Side-chain changes in a minibinder against an Fe/B12 periplasmic-binding domain-containing protein

The target is an Fe/B12 periplasmic-binding domain-containing protein from Nocardiaceae.

Target sequence: MSDRSRRHARSVVALATIPAMLALSACGDTSSDDASTIVRTTTNVAGAGVVGIERDTAGLCALPQPVDSVGQQGDTRLVVGSGRATTVPADPQRVVVLTMTALDASCAVGTWERVVGAPTAPLAPTAPPSGLLRPDYLGTGIAEIAGVGPEGSPDVDAIRALAPDVIIGGDALDPAVTAQLDGIAPTVLTRASSSWLERSTLAAAAMGRRDAATRATEQYRARAETVGREQNSRITEASLVRFGADGTQLLGDDSFAGQVLAQAGVRRPGPQLGETRALPQDDLSDAEGDLIYVMFDGQAGLERGTEVMDSDAWKDLGAATDSRVFSVDDTVWSGEGLVAAGAVLTDVSNTLNGYV

Starting binder sequence: IEPGKWKEIKLKGKKREYLRFKFPNAPPFSDVDVEVKVFRPDDKGNPEKALLSVRYSQKLNDKQYFIHQVRDMPKGAVALVKVKEPGVEVKL

Structure prediction before any mutation:
């Protein structure tokens, strides 16, 4: 009734204008006139301050890197992963990736322009509506790569039509699908049970860029240490809460986000040490921390999270009372890749010692 | 607070409690030195009885302020804070 249209676009545009003018030298048009400007850019979700919604992705992906020399035999290389040995081109030119982790790796090691097909993936529910096939935190060029179906359900005919010289997937694929892919091109499978860094490195190796992945990993670790030192991370317990269709999770040390925080030296609340577990609906106390990062798995996660965070029980949490609840992009904080990890570190650097 | 001098702040003794620092006269993204000591009321001024004694360098963000955690201090504890910059504001 206080006319939602006025609260909509105009308030958000005014707020975005001020921060954008301060954050970049772009004092002219402070809000981008992209779809996000026309579509409201949310700065708050049920009391949580939204971060990471206007990322600078210009020049984000690595420049082209030297091809690996180790293990090369003429024009090929043997790549071993998930119980398979696959002979691939030494320097692949037409890459199909079937996981977001492998797509992220192509950005991190400078092969993304050779990726001719990539998975479709859900957009963050807090992102402006768009026609994108996948989240754009890797940049618009990568966001526009031809879709080859969702992870776990690749479109074999679309992949064949792209004429790849290497296919990089996960070992959770149906073996019958893997056999079809093997008929198209050499297929490297990452092991789903391995760490995200191991999957990222194997994907890079399949692209002839293991050495570049090693350097990117070292840069990630060095940056995490720098963020941790600059933010005095060792005195702060950060809570990680993920809302989804099936319930609410407290992300543990086993989660991607938990591992990135650990690399930066950020502490965790005691109940969130160890494995990821459910947050009971009738007792939110284990969500408490010095600050809380919230994220939403799809639209259903956003709906559940909004309902929970509007409740008196949530508002009684110390972090909520103190304006230290931050809404983060689930596609980044659950991203399982080196570029996603870098974006998590940027969000931490902007929030760990701040408030809404 | 006065640069180079200890400022006393009485804590409420909450499980999670913060000192909020604002550095209006330090450039954004610059490093500032912060010292914090916490004592029980009866132990103030005895360095050997500090509940917390830290000194560190903090990189400021574009908003020129940050918080410092004083978690799990007893009720009535006293925080002593010291910074080098002029015009610094600190509060709970």
């Amino acid at each position: 009734m206080s006319d939602r249209s006025r609260r909509h676009a105009r308030s958000v545009v005014a707020l975005a204008t001020i921060p954008a003018m301060l954050a970049l030298s772009a004092c002219g048009d402070t809000s981008s006139d992209d779809a996000s400007t026309i579509v409201r850019t949310t700065t708050n979700v049920a009391g949580a301050g939204v971060v990471g919604i206007e990322r600078d992705t210009a020049g984000l992906c690595a420049l082209p890197q030297p091809v690996d020399s180790v293990g090369q035999q003429g024009d090929t290389r043997l790549v071993v992963g998930s119980g398979r040995a696959t002979t691939v081109p030494a320097d692949p030119q037409r890459v199909v990736v079937l996981t977001m982790t492998a797509l992220d790796a192509s950005c991190a090691v400078g092969t993304w322009e050779r990726v001719v097909g990539a998975p479709t993936a859900p957009l963050a529910p807090t992102a402006p509506p768009s026609g994108l096939l996948r989240p754009d935190y890797l940049g618009t060029g990568i966001a526009e790569i031809a879709g080859v179906g969702p992870e776990g359900s690749p479109d074999v005919d679309a992949i064949r039509a792209l004429a790849p010289d290497v296919i990089i997937g996960g070992d959770a694929l149906d073996p019958a699908v893997t056999a079809q892919l093997d008929g198209i091109a050499p297929t490297v499978l990452t092991r789903a049970s391995s760490s995200w860094l191991e999957r990222s490195t194997l994907a890079a190796a399949a692209m002839g860029r293991r050495d570049a992945a090693t350097r990117a990993t070292e840069q990630y670790r060095a940056r995490a240490e720098t963020v941790g030192r600059e933010q005095n991370s060792r005195i702060t317990e950060a809570s990680l809460v993920r809302f989804g269709a099936d319930g609410t999770q407290l992300l543990g040390d086993d989660s991607f986000a938990g591992q990135v925080l650990a690399q930066a030296g950020v502490r965790r609340p005691g109940p969130q040490l160890g494995e990821t577990r459910a947050l009971p609906q009738d007792d939110l106390s284990d969500a408490e921390g010095d600050l809380i990062y919230v994220m939403f798995d799809g639209q259903a996660g956003l709906e559940r999270g909004t309902e929970v965070m509007d409740s008196d029980a949530w508002k009684d949490l110390g972090a909520a009372t103190d304006s230290r609840v931050f809404s983060v992009d689930d596609t980044v904080w659950s991203g399982e890749g080196l570029v996603a990890a870098g974006a998590v570190l940027t969000d931490v650097s902007n929030t760990l010692n701040g408030y809404v | 607070i006065e640069p180079g001098k200890w400022k006393e702040i009485k804590l409420k003794g909450k499980k999670r409690e913060y000192l909020r620092f604002k550095f209006p006269n330090a450039p954004p993204f610059s490093d500032v030195d912060v010292e914090v000591k916490v004592f029980r009321p009866d132990d103030k001024g005895n360095p050997e009885k500090a509940l917390l004694s830290v000194r560190y360098s903090q990189k400021l963000n574009d908003k020129q302020y940050f918080i410092h955690q004083v978690r799990d201090m007893p009720k009535g504890a006293v925080a002593l804070v010291k910074v080098k910059e002029p015009g610094v504001e600190v509060k709970l």

All structures and outcomes are computed rather than measured, with each effect drawn from a comparison of predicted interfaces.

1. The first candidate makes the change Q69P in binder strand 5, where glutamine rests against the target's I235 and D290. Our model suggests that this greatly enhances recognition of the target, and the candidate becomes the incumbent. Proline keeps both contacts, while binder Y18 trades target D322 for D290. A compact, rigid ring may suit this spot better than a flexible polar chain.

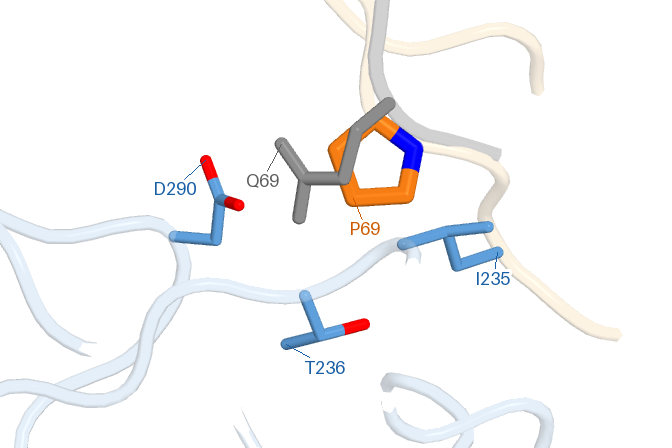
Q69P near target I235, T236 and D290, with the old binder laid onto the new pose (old side chain gray, new orange, target residues blue). Dashes in these pictures mark polar contacts in a single prediction; the discussion ignores those that don't recur across predictions.

2. E89T alters a strand 7 glutamate that has no steady contact with the target. The model suggests that it leaves affinity lower than before, so the incumbent stands. Threonine also lacks a steady partner, and although binder I67 gains packing against target N353, the contacts do not explain the loss.

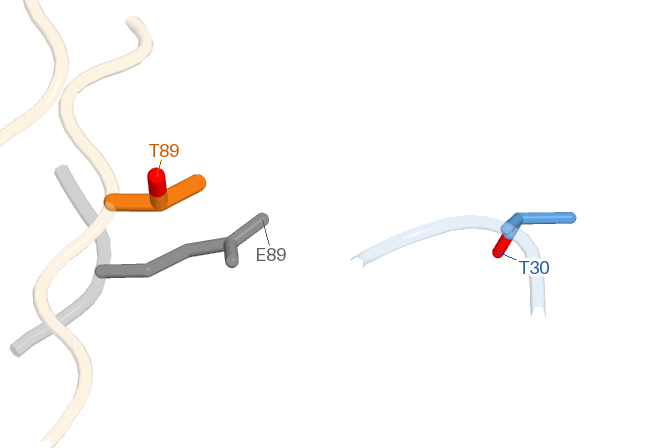
E89T, shown with target T30.

3. Y65S replaces a strand 5 tyrosine that lies against target Y355. The predicted outcome is no real change in binding, and tyrosine stays. Serine only grazes Y355, which suggests that the contact between the two rings contributes little.

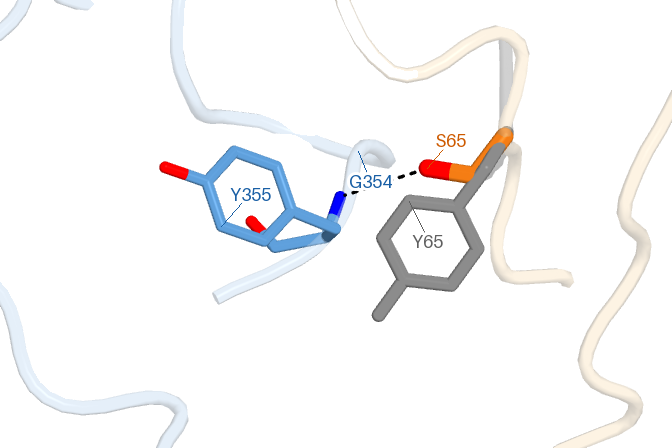
Y65S beside target G354 and Y355, with the old binder laid onto the new pose.

4. This candidate pairs R20A in strand 2 with I67H in strand 5. Binder R20 forms a salt bridge with target D322, and I67 shares a backbone hydrogen bond with target N353. Our model suggests that the pair hinders recognition, and neither change is kept. The pose shifts: alanine has no lasting contact, histidine hydrogen-bonds to target R324 and lies against it and Y355, and binder Y18 regains D322. The lost salt bridge is a plausible cause, but its effect cannot be separated from that of I67H.

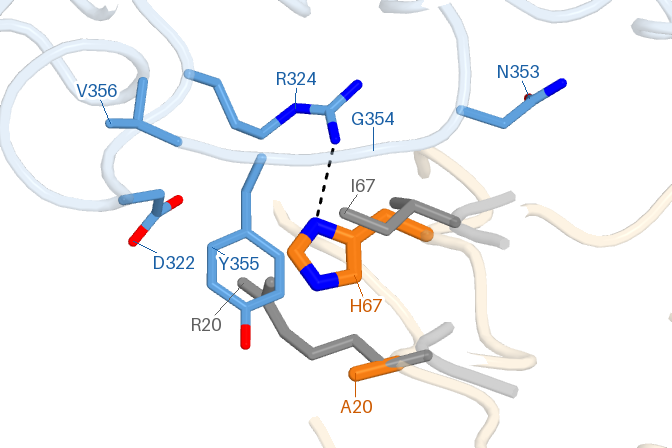
I67H and R20A with target D322, R324 and N353 to V356.

5. D31F in strand 3 and V54Y in strand 4 replace two residues without steady target contacts. The model suggests that together they leave affinity higher than before, making this the incumbent. F31 meets target E230, Y54 lies against target R234 and I235, and binder K59 gains a salt bridge to E230. The larger rings probably reach helical surface that the shorter side chains cannot, though neither can be credited alone.

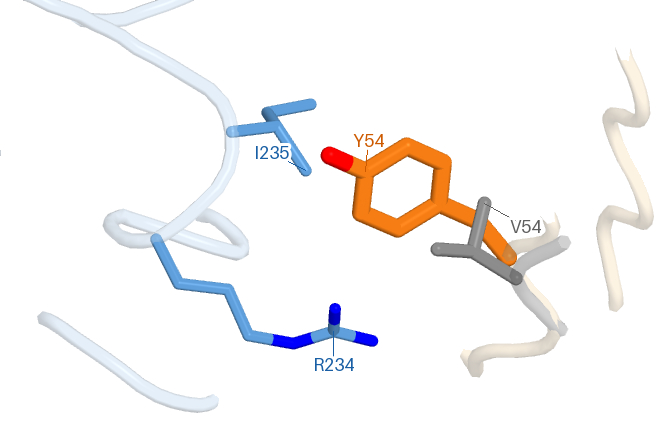
V54Y beside target R234 and I235.

6. R16Y changes a strand 2 arginine that forms salt bridges with target E237 and D290 and touches G289. The computed outcome is a large loss of binding, so arginine is retained. Tyrosine rests on target E288, G289 and D290, while binder S57 and Q58 lose their hydrogen bonds to target N232. A neutral ring apparently cannot replace a positive charge at this acidic patch.

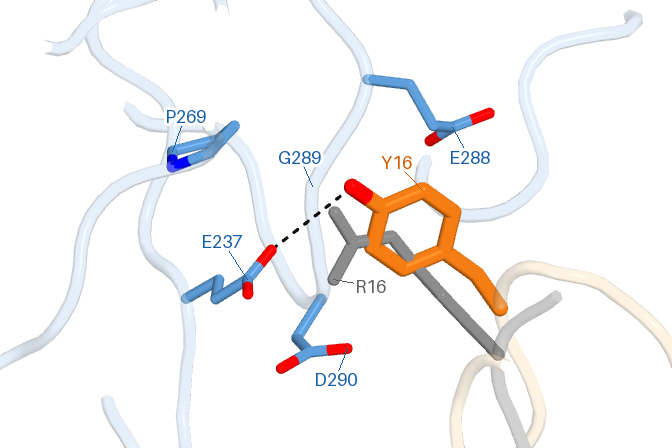
R16Y with target E237, P269, E288, G289 and D290.

7. Y54F in strand 4 comes with F66N in strand 5. The tyrosine contacts target R234 and I235, and F66 contacts target I235 and N353. Our model suggests that the combination strongly hinders recognition, and it is set aside. In a shifted pose, F54 only brushes target N232 and I235, N66 scarcely reaches N353, and two hydrogen bonds to N232 disappear. Thinner packing around I235 may be responsible, and either change could contribute.

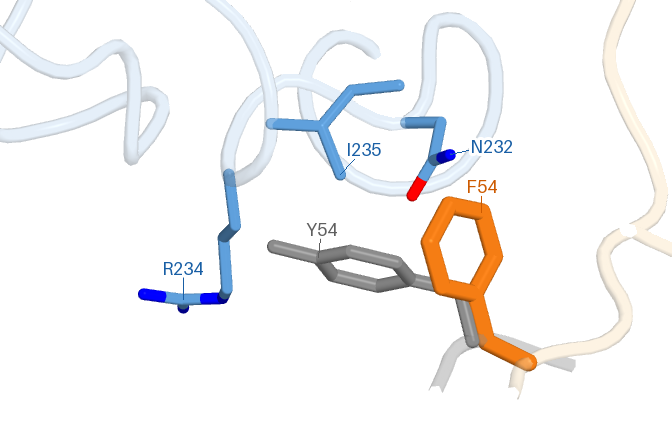
Y54F near target N232, R234 and I235.

8. Y54F is next combined with K63E, which reverses the charge of a binder loop lysine lying against target Y355. The model suggests that affinity ends up lower than before, and the incumbent remains. F54 holds target I235 but loses R234, while E63 makes only glancing contact with target I38. Both candidates carrying Y54F fare worse, hinting that the hydroxyl is useful, but neither isolates it.

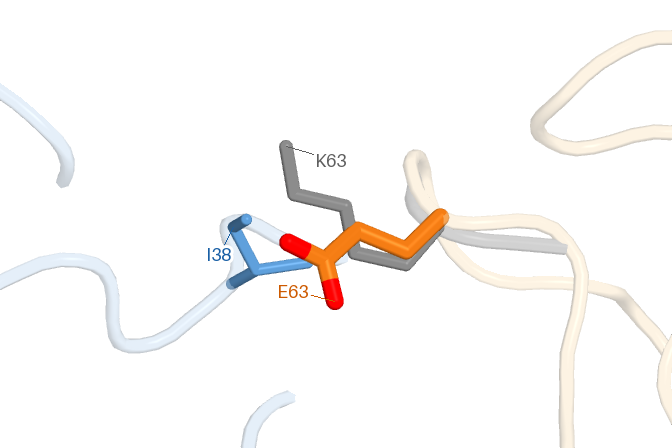
K63E near target I38, with the old binder laid onto the new pose.

9. Y56F and I67A alter strands 4 and 5, where the original side chains touch target N232 and R324, respectively. The predicted outcome is a loss of binding, and both are dropped. F56 still meets N232, and A67 keeps the backbone bond to target N353 but no longer reaches R324. The pose moves, and binder S57 and Q58 lose their hydrogen bonds to N232. The missing bulk or the missing hydroxyl could have unsettled the fit.

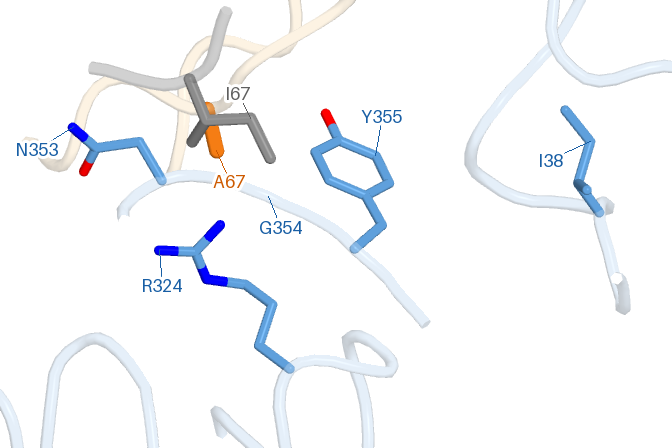
I67A with target I38, R324, N353, G354 and Y355.

10. I67L alone replaces the isoleucine that contacts target R324 and bonds through its backbone to N353. Our model suggests that this does not appreciably affect recognition, so isoleucine stays. Despite a shift in pose, leucine preserves both interactions and adds target V356. Either aliphatic side chain of this size seems adequate.

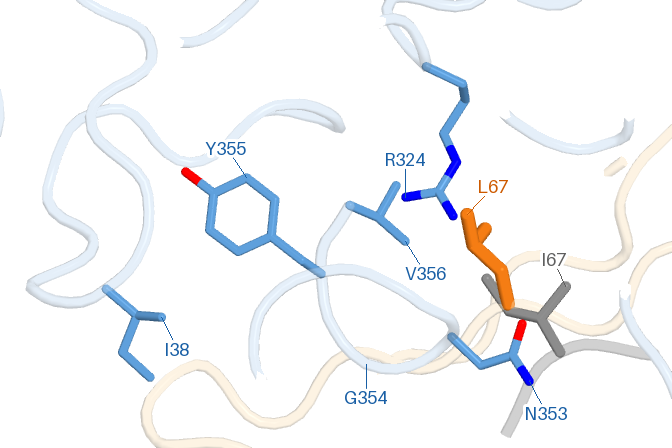
I67L with target I38, R324 and N353 to V356.

11. H68V replaces a strand 5 histidine that sits against target I235. The model suggests that it leaves affinity far lower than before, and histidine is kept. Valine finds no steady partner, and its binder neighbours also suffer: F66 loses its packing against target N353, and I67 its backbone bond to that residue. Valine may be too short to reach I235 and keep the strand seated.

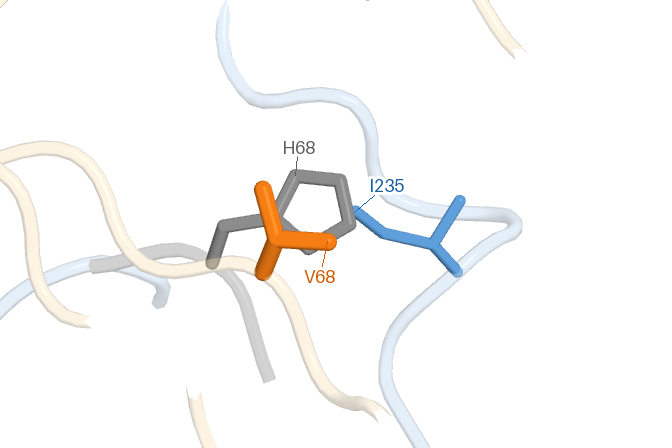
H68V beside target I235.

12. Y65K changes the strand 5 tyrosine, which in the incumbent only skims target A35, S36 and T37. The computed outcome is a gain in binding, and this candidate becomes the incumbent. The pose shifts, lysine makes marginal contact with target N353, and binder P69 loses contact with target T236. These contacts do not account for the gain.

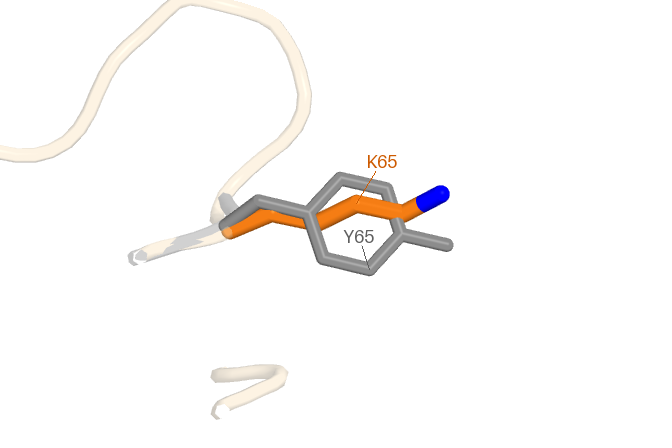
Y65K, with the old binder laid onto the new pose and no target residue near enough to draw.

13. R71E reverses a charge in strand 5. The arginine forms salt bridges with target E237 and D290 and hydrogen-bonds to the backbone of I235, although it lies near the target's positive R267. Our model suggests that the change severely hinders recognition, and the incumbent stands. The variant cannot be placed reliably, so its contacts are unknown. Lost salt bridges and repulsion from the two acidic residues are likely causes.

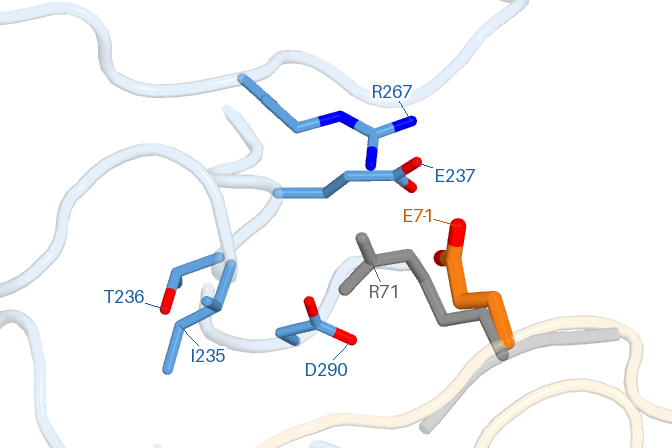
R71E laid onto the earlier design's pose, with target I235, T236, E237, R267 and D290.

14. P69K replaces the strand 5 proline that rests against target I235 and D290. The model suggests that it leaves affinity much lower than before, so proline remains. Lysine hydrogen-bonds to target T236, N353 and the backbone of L352, and touches D290. However, the pose shifts, and binder S57 and Q58 lose their bonds to target N232. As with glutamine, a long polar chain seems to fit poorly here, even when it finds new partners.

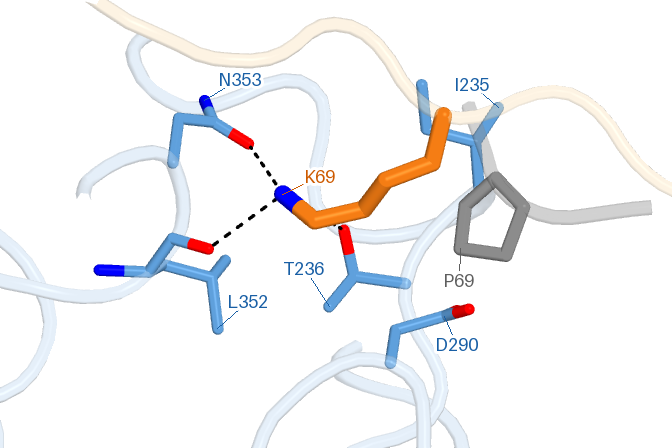
P69K with target I235, T236, D290, L352 and N353.

The best design overall is candidate 12, which carries D31F, V54Y, Y65K and Q69P. It is predicted to bind far better than the starting design, and its interface is modelled with confidence.

Final binder sequence: IEPGKWKEIKLKGKKREYLRFKFPNAPPFSFVDVEVKVFRPDDKGNPEKALLSYRYSQKLNDKQKFIHPVRDMPKGAVALVKVKEPGVEVKL

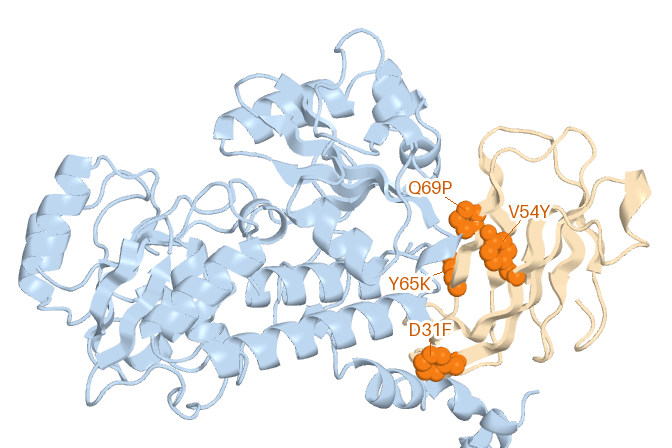
The final complex, with the target pale blue, the binder pale orange and side chains that differ from the start as orange spheres.

The predictions favor an interface carried by binder strands 2, 4 and 5. Arginines at positions 16 and 71 pair with the target's acidic E237 and D290, while proline at 69 and histidine at 68 sit against target I235. At binder position 67, isoleucine or leucine serves, with its backbone bonded to target N353. Lysine is favored at 65, for reasons the contacts leave unclear. Evidence from paired changes, which is less certain, supports R20 opposite target D322, aromatic residues at 31 and 54 against target E230 and I235, and F66 beside target N353.

The predictions disfavor removing or reversing the charges that face the acidic patch, putting valine at 68, or placing a long polar chain at 69. They also argue for preserving the hydrogen bonds from binder S57 and Q58 to target N232, which several poorer candidates lose even while gaining contacts elsewhere.